A helix-borne phenylalanine is the landmark of this site, with loops from both antibody chains closing around its ring. It belongs to the target, a Eubacteriales transcriptional regulator with an XRE-family helix-turn-helix domain. Nobody measured binding here, and every structure and outcome came from a predictive model.

Target sequence: MTTGKKIKLIRTFRGLTQKELGDKSGIHEVAIRKYELGKNLPKPDQLRKIADALNVNVNALAEFDIQADGDVLPLLFAIDEVFSVELKDIDGEPGIFFKDKSLIQFLKDWQAMKELLAMGSQTMDNYNIWKTIRPSVTKVTHED

Starting antibody Fv: VH: QVQLLESGAVLARPGTSVKISCKASGFDFTEYDSHWVKQRPGQGLEWIGGNYYEDGRTMYDPKFQGRVTITADTSTSTVFMELSSLRSEDTAVYYCARGVSGYFKYWGQGTLVTVSS VL: DIQMTQSPSSLSASVGDRVTITCKASQDIFGFLSWYQQKPEKAPKSLIYYPDYLIDGVPSRFSGSGSGTDYTLTISSLQPEDFATYYCLQALRYLPTFGGGTKVEIK

Co-folded model of the target and the binder:
Amino acid sequence: MTTGKKIKLIRTFRGLTQKELGDKSGIHEVAIRKYELGKNLPKPDQLRKIADALNVNVNALAEFDIQADGDVLPLLFAIDEVFSVELKDIDGEPGIFFKDKSLIQFLKDWQAMKELLAMGSQTMDNYNIWKTIRPSVTKVTHED
Amino acid sequence: QVQLLESGAVLARPGTSVKISCKASGFDFTEYDSHWVKQRPGQGLEWIGGNYYEDGRTMYDPKFQGRVTITADTSTSTVFMELSSLRSEDTAVYYCARGVSGYFKYWGQGTLVTVSS
Amino acid sequence: DIQMTQSPSSLSASVGDRVTITCKASQDIFGFLSWYQQKPEKAPKSLIYYPDYLIDGVPSRFSGSGSGTDYTLTISSLQPEDFATYYCLQALRYLPTFGGGTKVEIK
């Protein structure tokens, strides 16, 4: 999904007009409309204002242009530096496993959502809303 | 300002059909899915069916499947519900509602349908 | 088909009381639950969605909570205007379903 489509989806889910989102974010209604249509891309500071007004993590509204492994592998290495990533073979298939309890619970929930989609019983709007709202807005720092 | 204005009350005979309208204003018509909700006198809310515009699907509760048809006319910003083969238990208030999946934010005022012989 | 069990079906309370209403889903609904207030002869009014976001203009004495199959609406200090019937709605997927309703009456 594009950033503009994510903004529109969460705005309508929150029951906000483009004007109301504009007022909450400090961005003119016409700019909100152009972002939603994909005519303009919000700059990082404007995307942050929109995310705050929608009460979502700003990274959940971002687009990631993934074309090749070069767009993915550096992110996996960065994740391994912060979270415990374990590599295991299960029945000859290599897998990535997380030890962090919140990531484990996320993966179980995500599996359930994907199963609902595969059965044709899940709506695309609900799946995309869940993906956009699920990331934490406030990061809790654990003490060492 | 968002408004949902339903058509007026209907007195109908058993075995006939009724078609209720719900005109929307104040938002882009396909921004919100359309839903219809039944409430019999003194009873709870019951979902009848709806249009899911992103998916291009119209879905009905199995209890109403075969007797209800939900349509939309984007040129007039109006959603319709037609209920056929009317029975006495179809006497109820019928609400139109609009929302993006997860909740129904906007509601019409309700249309009373009375089925009497 | 996801079944919603709402309890209690009715309750009597005094102004100032803490009121708790519960909805239990037949399966995990991942927070796709909303709460509605309905007064006699009126359309329902949205209060809370997903399951703890308060709609703008709804008094802060209303709060939602829950996860998985178990969800709760709380009114922290009941006011005279809160006497109404309350409904939950799950909308995880196609075919949303309402709970049976809870009538809140003044004692």

Binder residues are labelled HC (heavy chain) or LC (light chain) and numbered sequentially along each chain. Unlabelled residues, such as that phenylalanine, Phe13, are the target's.

The first variant combined HC p.Val100Phe with LC p.Leu92Gly. In CDR-H3 the valine had rested on Thr12 and Phe13, while in CDR-L3 the leucine had covered Met113 and Leu116 and hydrogen-bonded through its backbone to Gln122 and Asn126. Honestly, the double mutant looked like a wash in the prediction, so the starting design stayed. The new ring also reached Leu9, Asp125 and Ile129, whereas glycine kept only the Gln122 bond. Gains and losses may have cancelled.

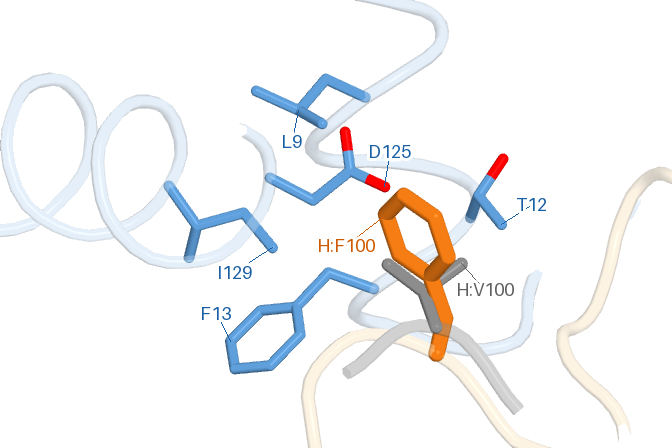
HC p.Val100Phe beside Leu9, Thr12, Phe13, Asp125 and Ile129, with the old side chain gray, the new one orange and target residues blue. The close-ups each come from a single predicted structure, whose polar contacts are dashed; the text goes by what most predictions agree on, which may be fewer bonds.

Next came LC p.Phe30Gly and LC p.Tyr53Phe, replacing a CDR-L1 ring on Asp109 and Met113 and a CDR-L2 ring on Arg14. Relative to the running best, the pair weakened the predicted association and was dropped. LC Phe53 added Ile133 and Val137 to its contacts, but glycine hardly grazed Met113. Uncovering that hydrophobic surface probably cost more than the other ring gained.

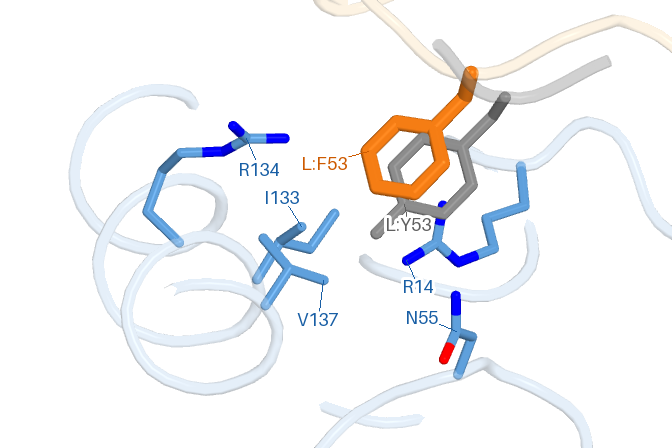
LC p.Tyr53Phe with Arg14, Asn55, Ile133 and Val137.

HC p.Ser101Glu and LC p.Leu92Ile changed a CDR-H3 serine hydrogen-bonded to Asn126 and the leucine over Met113 and Leu116. Introducing them lowered predicted binding sharply, and neither was kept. The model found no reliable binding mode, leaving no contacts to interpret, though a carboxylate near Asp125 could plausibly be repelled.

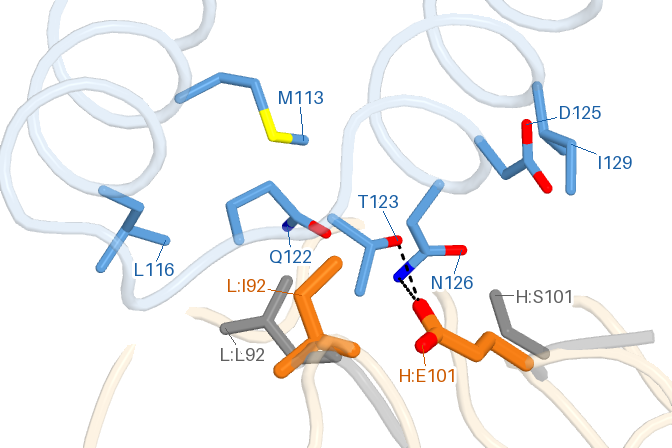
HC p.Ser101Glu and LC p.Leu92Ile with Met113, Leu116, Asp125 and Asn126.

HC p.Glu31Asp shortened a CDR-H1 acid that paired with Arg11 and touched Thr12. Alongside it, LC p.Tyr94Thr replaced a CDR-L3 ring lying along Ser121, Gln122 and Thr123. Predicted affinity increased, and this variant became the running best. The aspartate formed a salt bridge with Lys8, and the threonine retained the backbone-to-backbone bond with Ser121 while letting go of Thr123. An unfavorable approach of HC Glu54 to Asp125 also disappeared. Better electrostatics may have helped, but neither mutation could claim the credit alone.

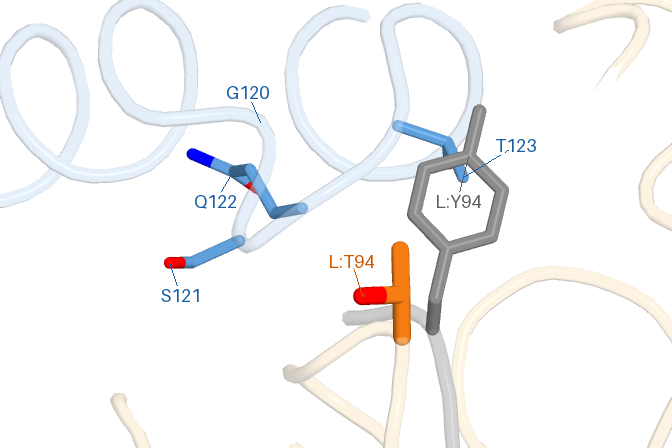
LC p.Tyr94Thr against the Gly120 to Thr123 loop.

HC p.Lys105Asp altered a CDR-H3 lysine touching Gly15, and LC p.Tyr49Trp a framework tyrosine against Phe13 and Arg14. Swapping them in left a much weaker predicted binder, which was set aside. No dependable complex emerged. The indole may have been too bulky, or the acid ill suited to nearby backbone carbonyls.

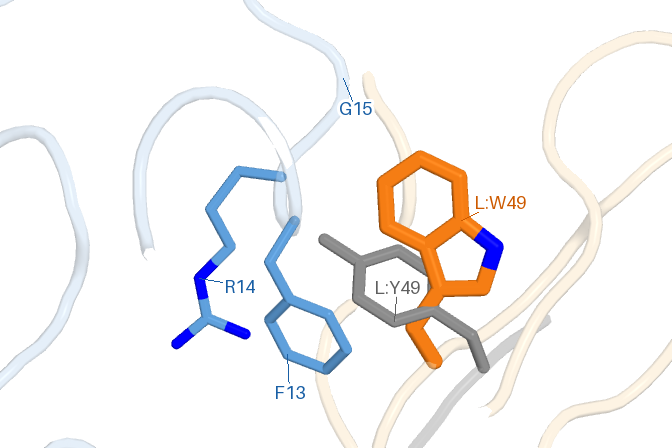
LC p.Tyr49Trp with Phe13, Arg14 and Gly15.

LC p.Leu92Ile returned with LC p.Thr94Ser, changing the residues that lay on Met113 and Leu116 and on Ser121 and Gln122, respectively. Taken together, they appeared to disfavor binding strongly in the model and were discarded. Isoleucine lost Leu116 and picked up Gln122, serine held only the backbone bond to Ser121, and HC Glu54 again approached Asp125. I suspect that branching so near the backbone fitted poorly at LC 92, though the threonine's missing methyl could also have mattered.

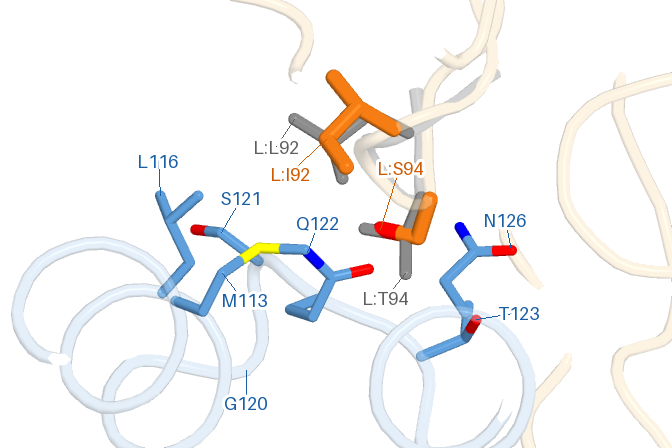
LC p.Leu92Ile and LC p.Thr94Ser with Met113, Leu116, Ser121 and Gln122.

HC p.Ser101Met came with LC p.Tyr50Ile. The serine had bonded to Asn126 and touched Ile129, and the CDR-L2 tyrosine had spanned Phe13 and Ile133. Frankly, the prediction looked like a big step backward, and the running best stood. Methionine reached Phe13 but gave up the hydrogen bond, while isoleucine kept the tyrosine's partners. HC Tyr103 also lost its bond to the Phe13 backbone. Extra hydrophobic contact seemed a poor trade for those polar interactions.

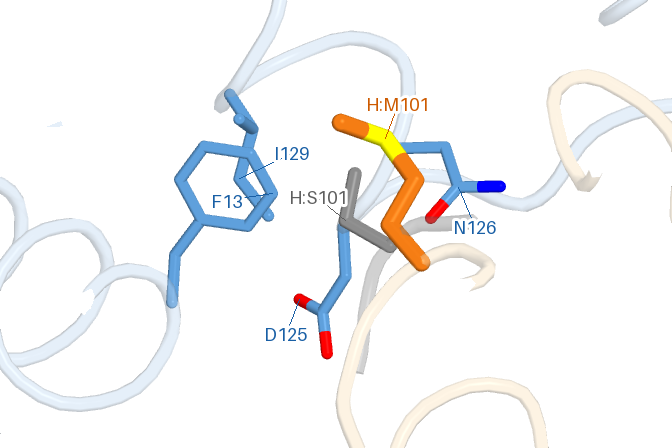
HC p.Ser101Met with Phe13, Asn126 and Ile129.

In CDR-H2, HC p.Glu54Ala and HC p.Asp55Thr removed acids that touched Asp125 and Thr123, respectively. Against the running best, they greatly weakened the modelled association and were not retained. Alanine scarcely reached Asp125, threonine made no lasting contact, and HC Tyr52 and HC Arg57 lost their holds on Thr123 and Gly120. Removing negative charge near Asp125 sounds sensible, but the loop seemed to disengage.

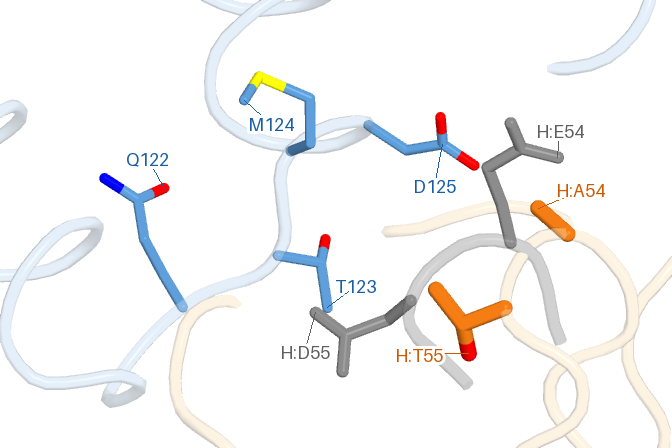
HC p.Glu54Ala and HC p.Asp55Thr beside Gln122, Thr123, Met124 and Asp125.

HC p.Asp55Gln and LC p.Tyr49Thr then changed the aspartate on Thr123 and the ring against Phe13 and Arg14. Introducing these lowered predicted binding, so both were left behind. Glutamine still touched Thr123, but threonine fell almost out of reach of its partners, and HC Tyr103 lost its bond to Phe13. The missing ring was the likelier cause.

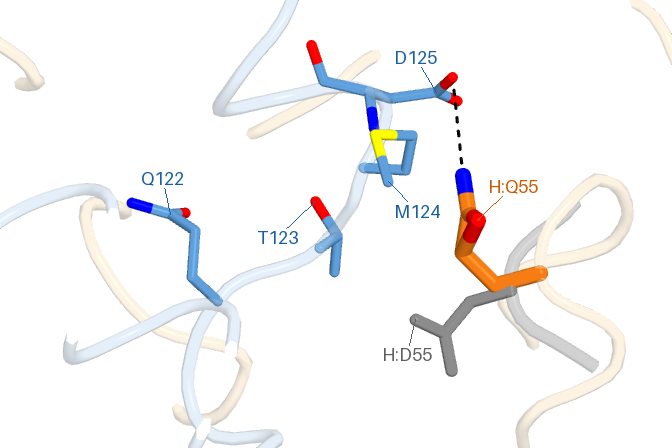
HC p.Asp55Gln with Gln122, Thr123, Met124 and Asp125.

Another variant joined HC p.Lys105Gln, at the lysine touching Gly15, to LC p.Leu92Gly, at the leucine on Met113 and Leu116. Computed affinity rose, giving a new running best. Glutamine hydrogen-bonded to the backbone of Thr12 and Phe13, and glycine's backbone bonded to Gln122. LC Phe30 extended onto Leu116, LC Phe32 reached Ile129 and LC Tyr49 bonded to Arg14, although HC Tyr103 lost its Phe13 bond. The amide probably suited the exposed backbone at the helix end, while neighboring rings may have compensated for the leucine.

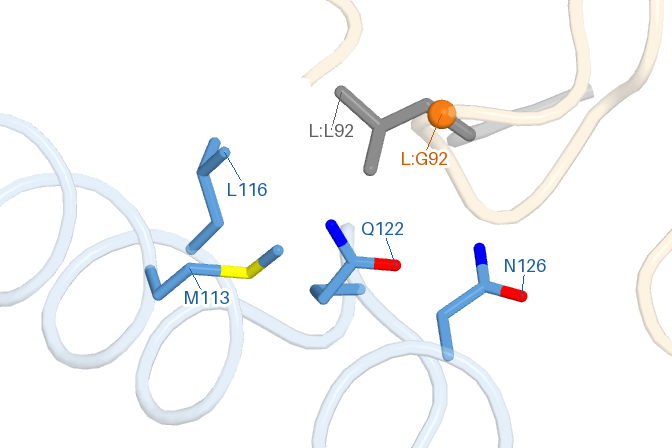
LC p.Leu92Gly with Met113, Leu116, Gln122 and Asn126.

HC p.Ser101Gly removed the hydroxyl bonded to Asn126, and LC p.Phe32His changed a CDR-L1 ring seated on Asn126, Ile129 and Trp130. The swap left a far poorer predicted binder and went no further. Both new residues only brushed the target. Glycine cannot offer a side-chain hydrogen bond, and the smaller, more polar histidine presumably filled the hydrophobic seat badly.

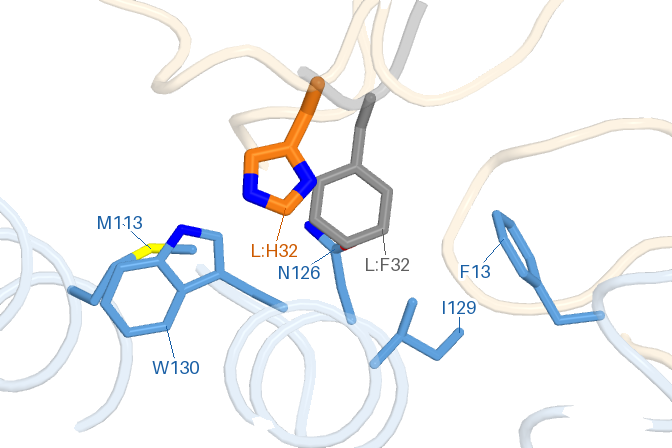
LC p.Phe32His with Met113, Asn126, Ile129 and Trp130.

HC p.Ser101Leu and LC p.Gly92Glu enlarged the serine between Phe13 and Asn126 and the glycine bonded to Gln122. As a pair, they appeared strongly unfavorable in the computation and were rejected. Without a trustworthy pose, I could only guess that leucine sacrificed the Asn126 bond, or that glutamate put charge against Met113 and Leu116.

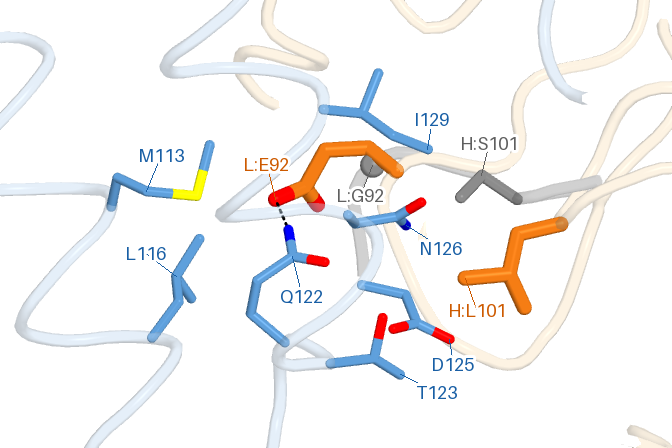
HC p.Ser101Leu and LC p.Gly92Glu with Met113, Leu116, Gln122 and Asn126.

LC p.Phe32Arg replaced the ring on Asn126, Ile129 and Trp130, while LC p.Tyr53Phe took the hydroxyl from a tyrosine touching Arg14 and Asn55. This mutant looked like a major setback in the model, and the running best held. No convincing complex was predicted. Burying a charge in that largely nonpolar seat was a plausible cause, but both variants carrying LC Phe53 had fared worse, so it remained suspect too.

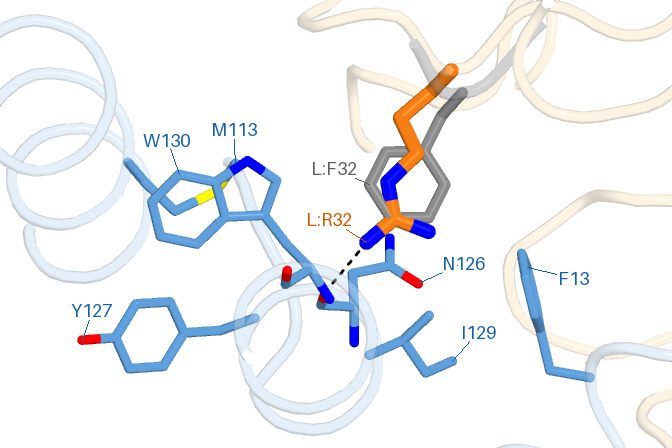
LC p.Phe32Arg with Phe13, Asn126, Ile129 and Trp130.

HC p.Tyr52Arg changed a CDR-H2 tyrosine that by then had no persistent contact, and HC p.Tyr103Asn a CDR-H3 ring resting on Phe13. Relative to the running best, they strengthened the predicted association and were carried forward. Arginine formed a salt bridge with Asp125, and asparagine bonded to the Phe13 backbone while still touching that residue. HC Asp31 added Arg11, and HC Tyr32 and HC Gln105 bonded to the backbone of Leu16 and Arg14, respectively. Complementing Asp125 and satisfying the backbone around Phe13 could both have contributed.

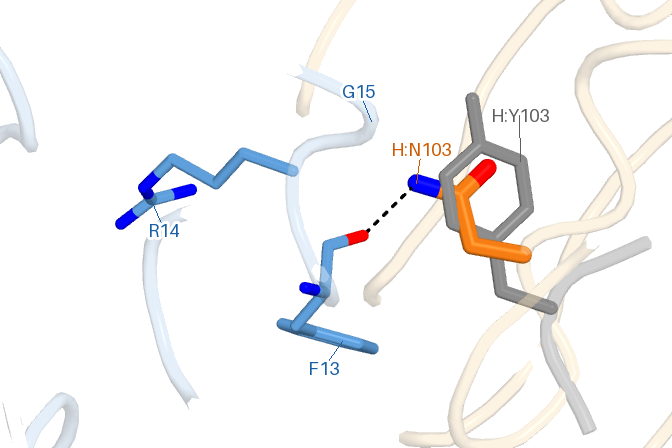
HC p.Tyr103Asn with Phe13, Arg14 and Gly15.

HC p.Asn103Tyr restored a ring in place of the amide bonded to Phe13. With it, LC p.Thr94Phe replaced a threonine now hydrogen-bonded to the backbone of Gly120, Ser121 and Gln122. Introducing the two lowered predicted binding, and they were not adopted. Tyrosine merely leaned on Phe13, phenylalanine engaged only Ser121, and HC Tyr32 lost its Leu16 bond. Small polar groups seemed to serve these backbone sites better than rings.

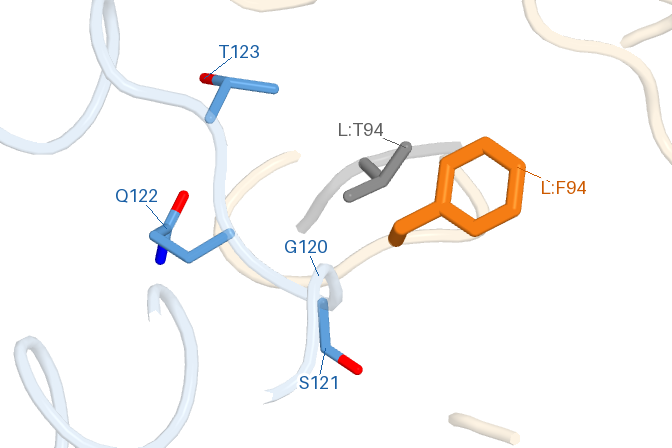
LC p.Thr94Phe with Gly120, Ser121, Gln122 and Thr123.

The best design overall was predicted to bind far better than the start, with a confidently modelled interface. It carried HC p.Glu31Asp, HC p.Tyr52Arg, HC p.Tyr103Asn, HC p.Lys105Gln, LC p.Leu92Gly and LC p.Tyr94Thr.

Final sequence: VH: QVQLLESGAVLARPGTSVKISCKASGFDFTDYDSHWVKQRPGQGLEWIGGNRYEDGRTMYDPKFQGRVTITADTSTSTVFMELSSLRSEDTAVYYCARGVSGNFQYWGQGTLVTVSS VL: DIQMTQSPSSLSASVGDRVTITCKASQDIFGFLSWYQQKPEKAPKSLIYYPDYLIDGVPSRFSGSGSGTDYTLTISSLQPEDFATYYCLQAGRTLPTFGGGTKVEIK

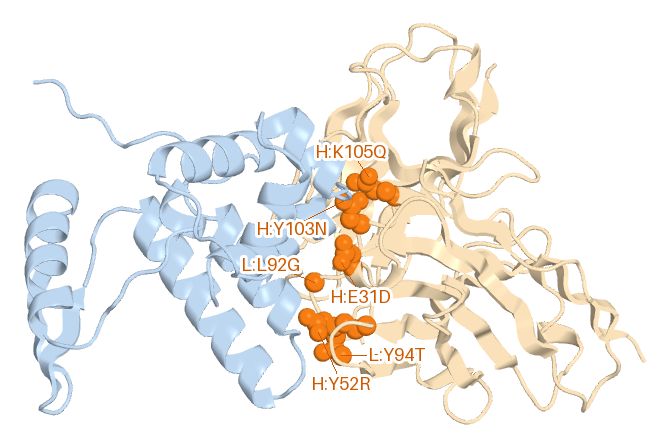
The whole final complex, with the target pale blue, the binder pale orange and side chains that differ from the start as orange spheres.

Because mutations always came in pairs, the preferences at single positions remained inferences. The predictions favored an aromatic core, with LC Tyr49 and LC Tyr50 around Phe13, LC Tyr53 on Arg14, LC Phe32 on Ile129 and Trp130, and LC Phe30 on Met113 and Leu116. Around it they favored compact hydrogen-bonding side chains: HC Ser101 for Asn126, HC Asn103 and HC Gln105 for the backbone of Phe13 and Arg14, and LC Thr94 for the Gly120 to Gln122 loop. Complementary charges completed the interface, with HC Asp31 facing Lys8 and Arg11 and HC Arg52 facing Asp125.

The predictions argued against replacing the light-chain rings or HC Ser101, stripping both acids from HC 54 and 55, putting an acid at HC 105, or placing isoleucine or glutamate at LC 92, where glycine and leucine were accommodated.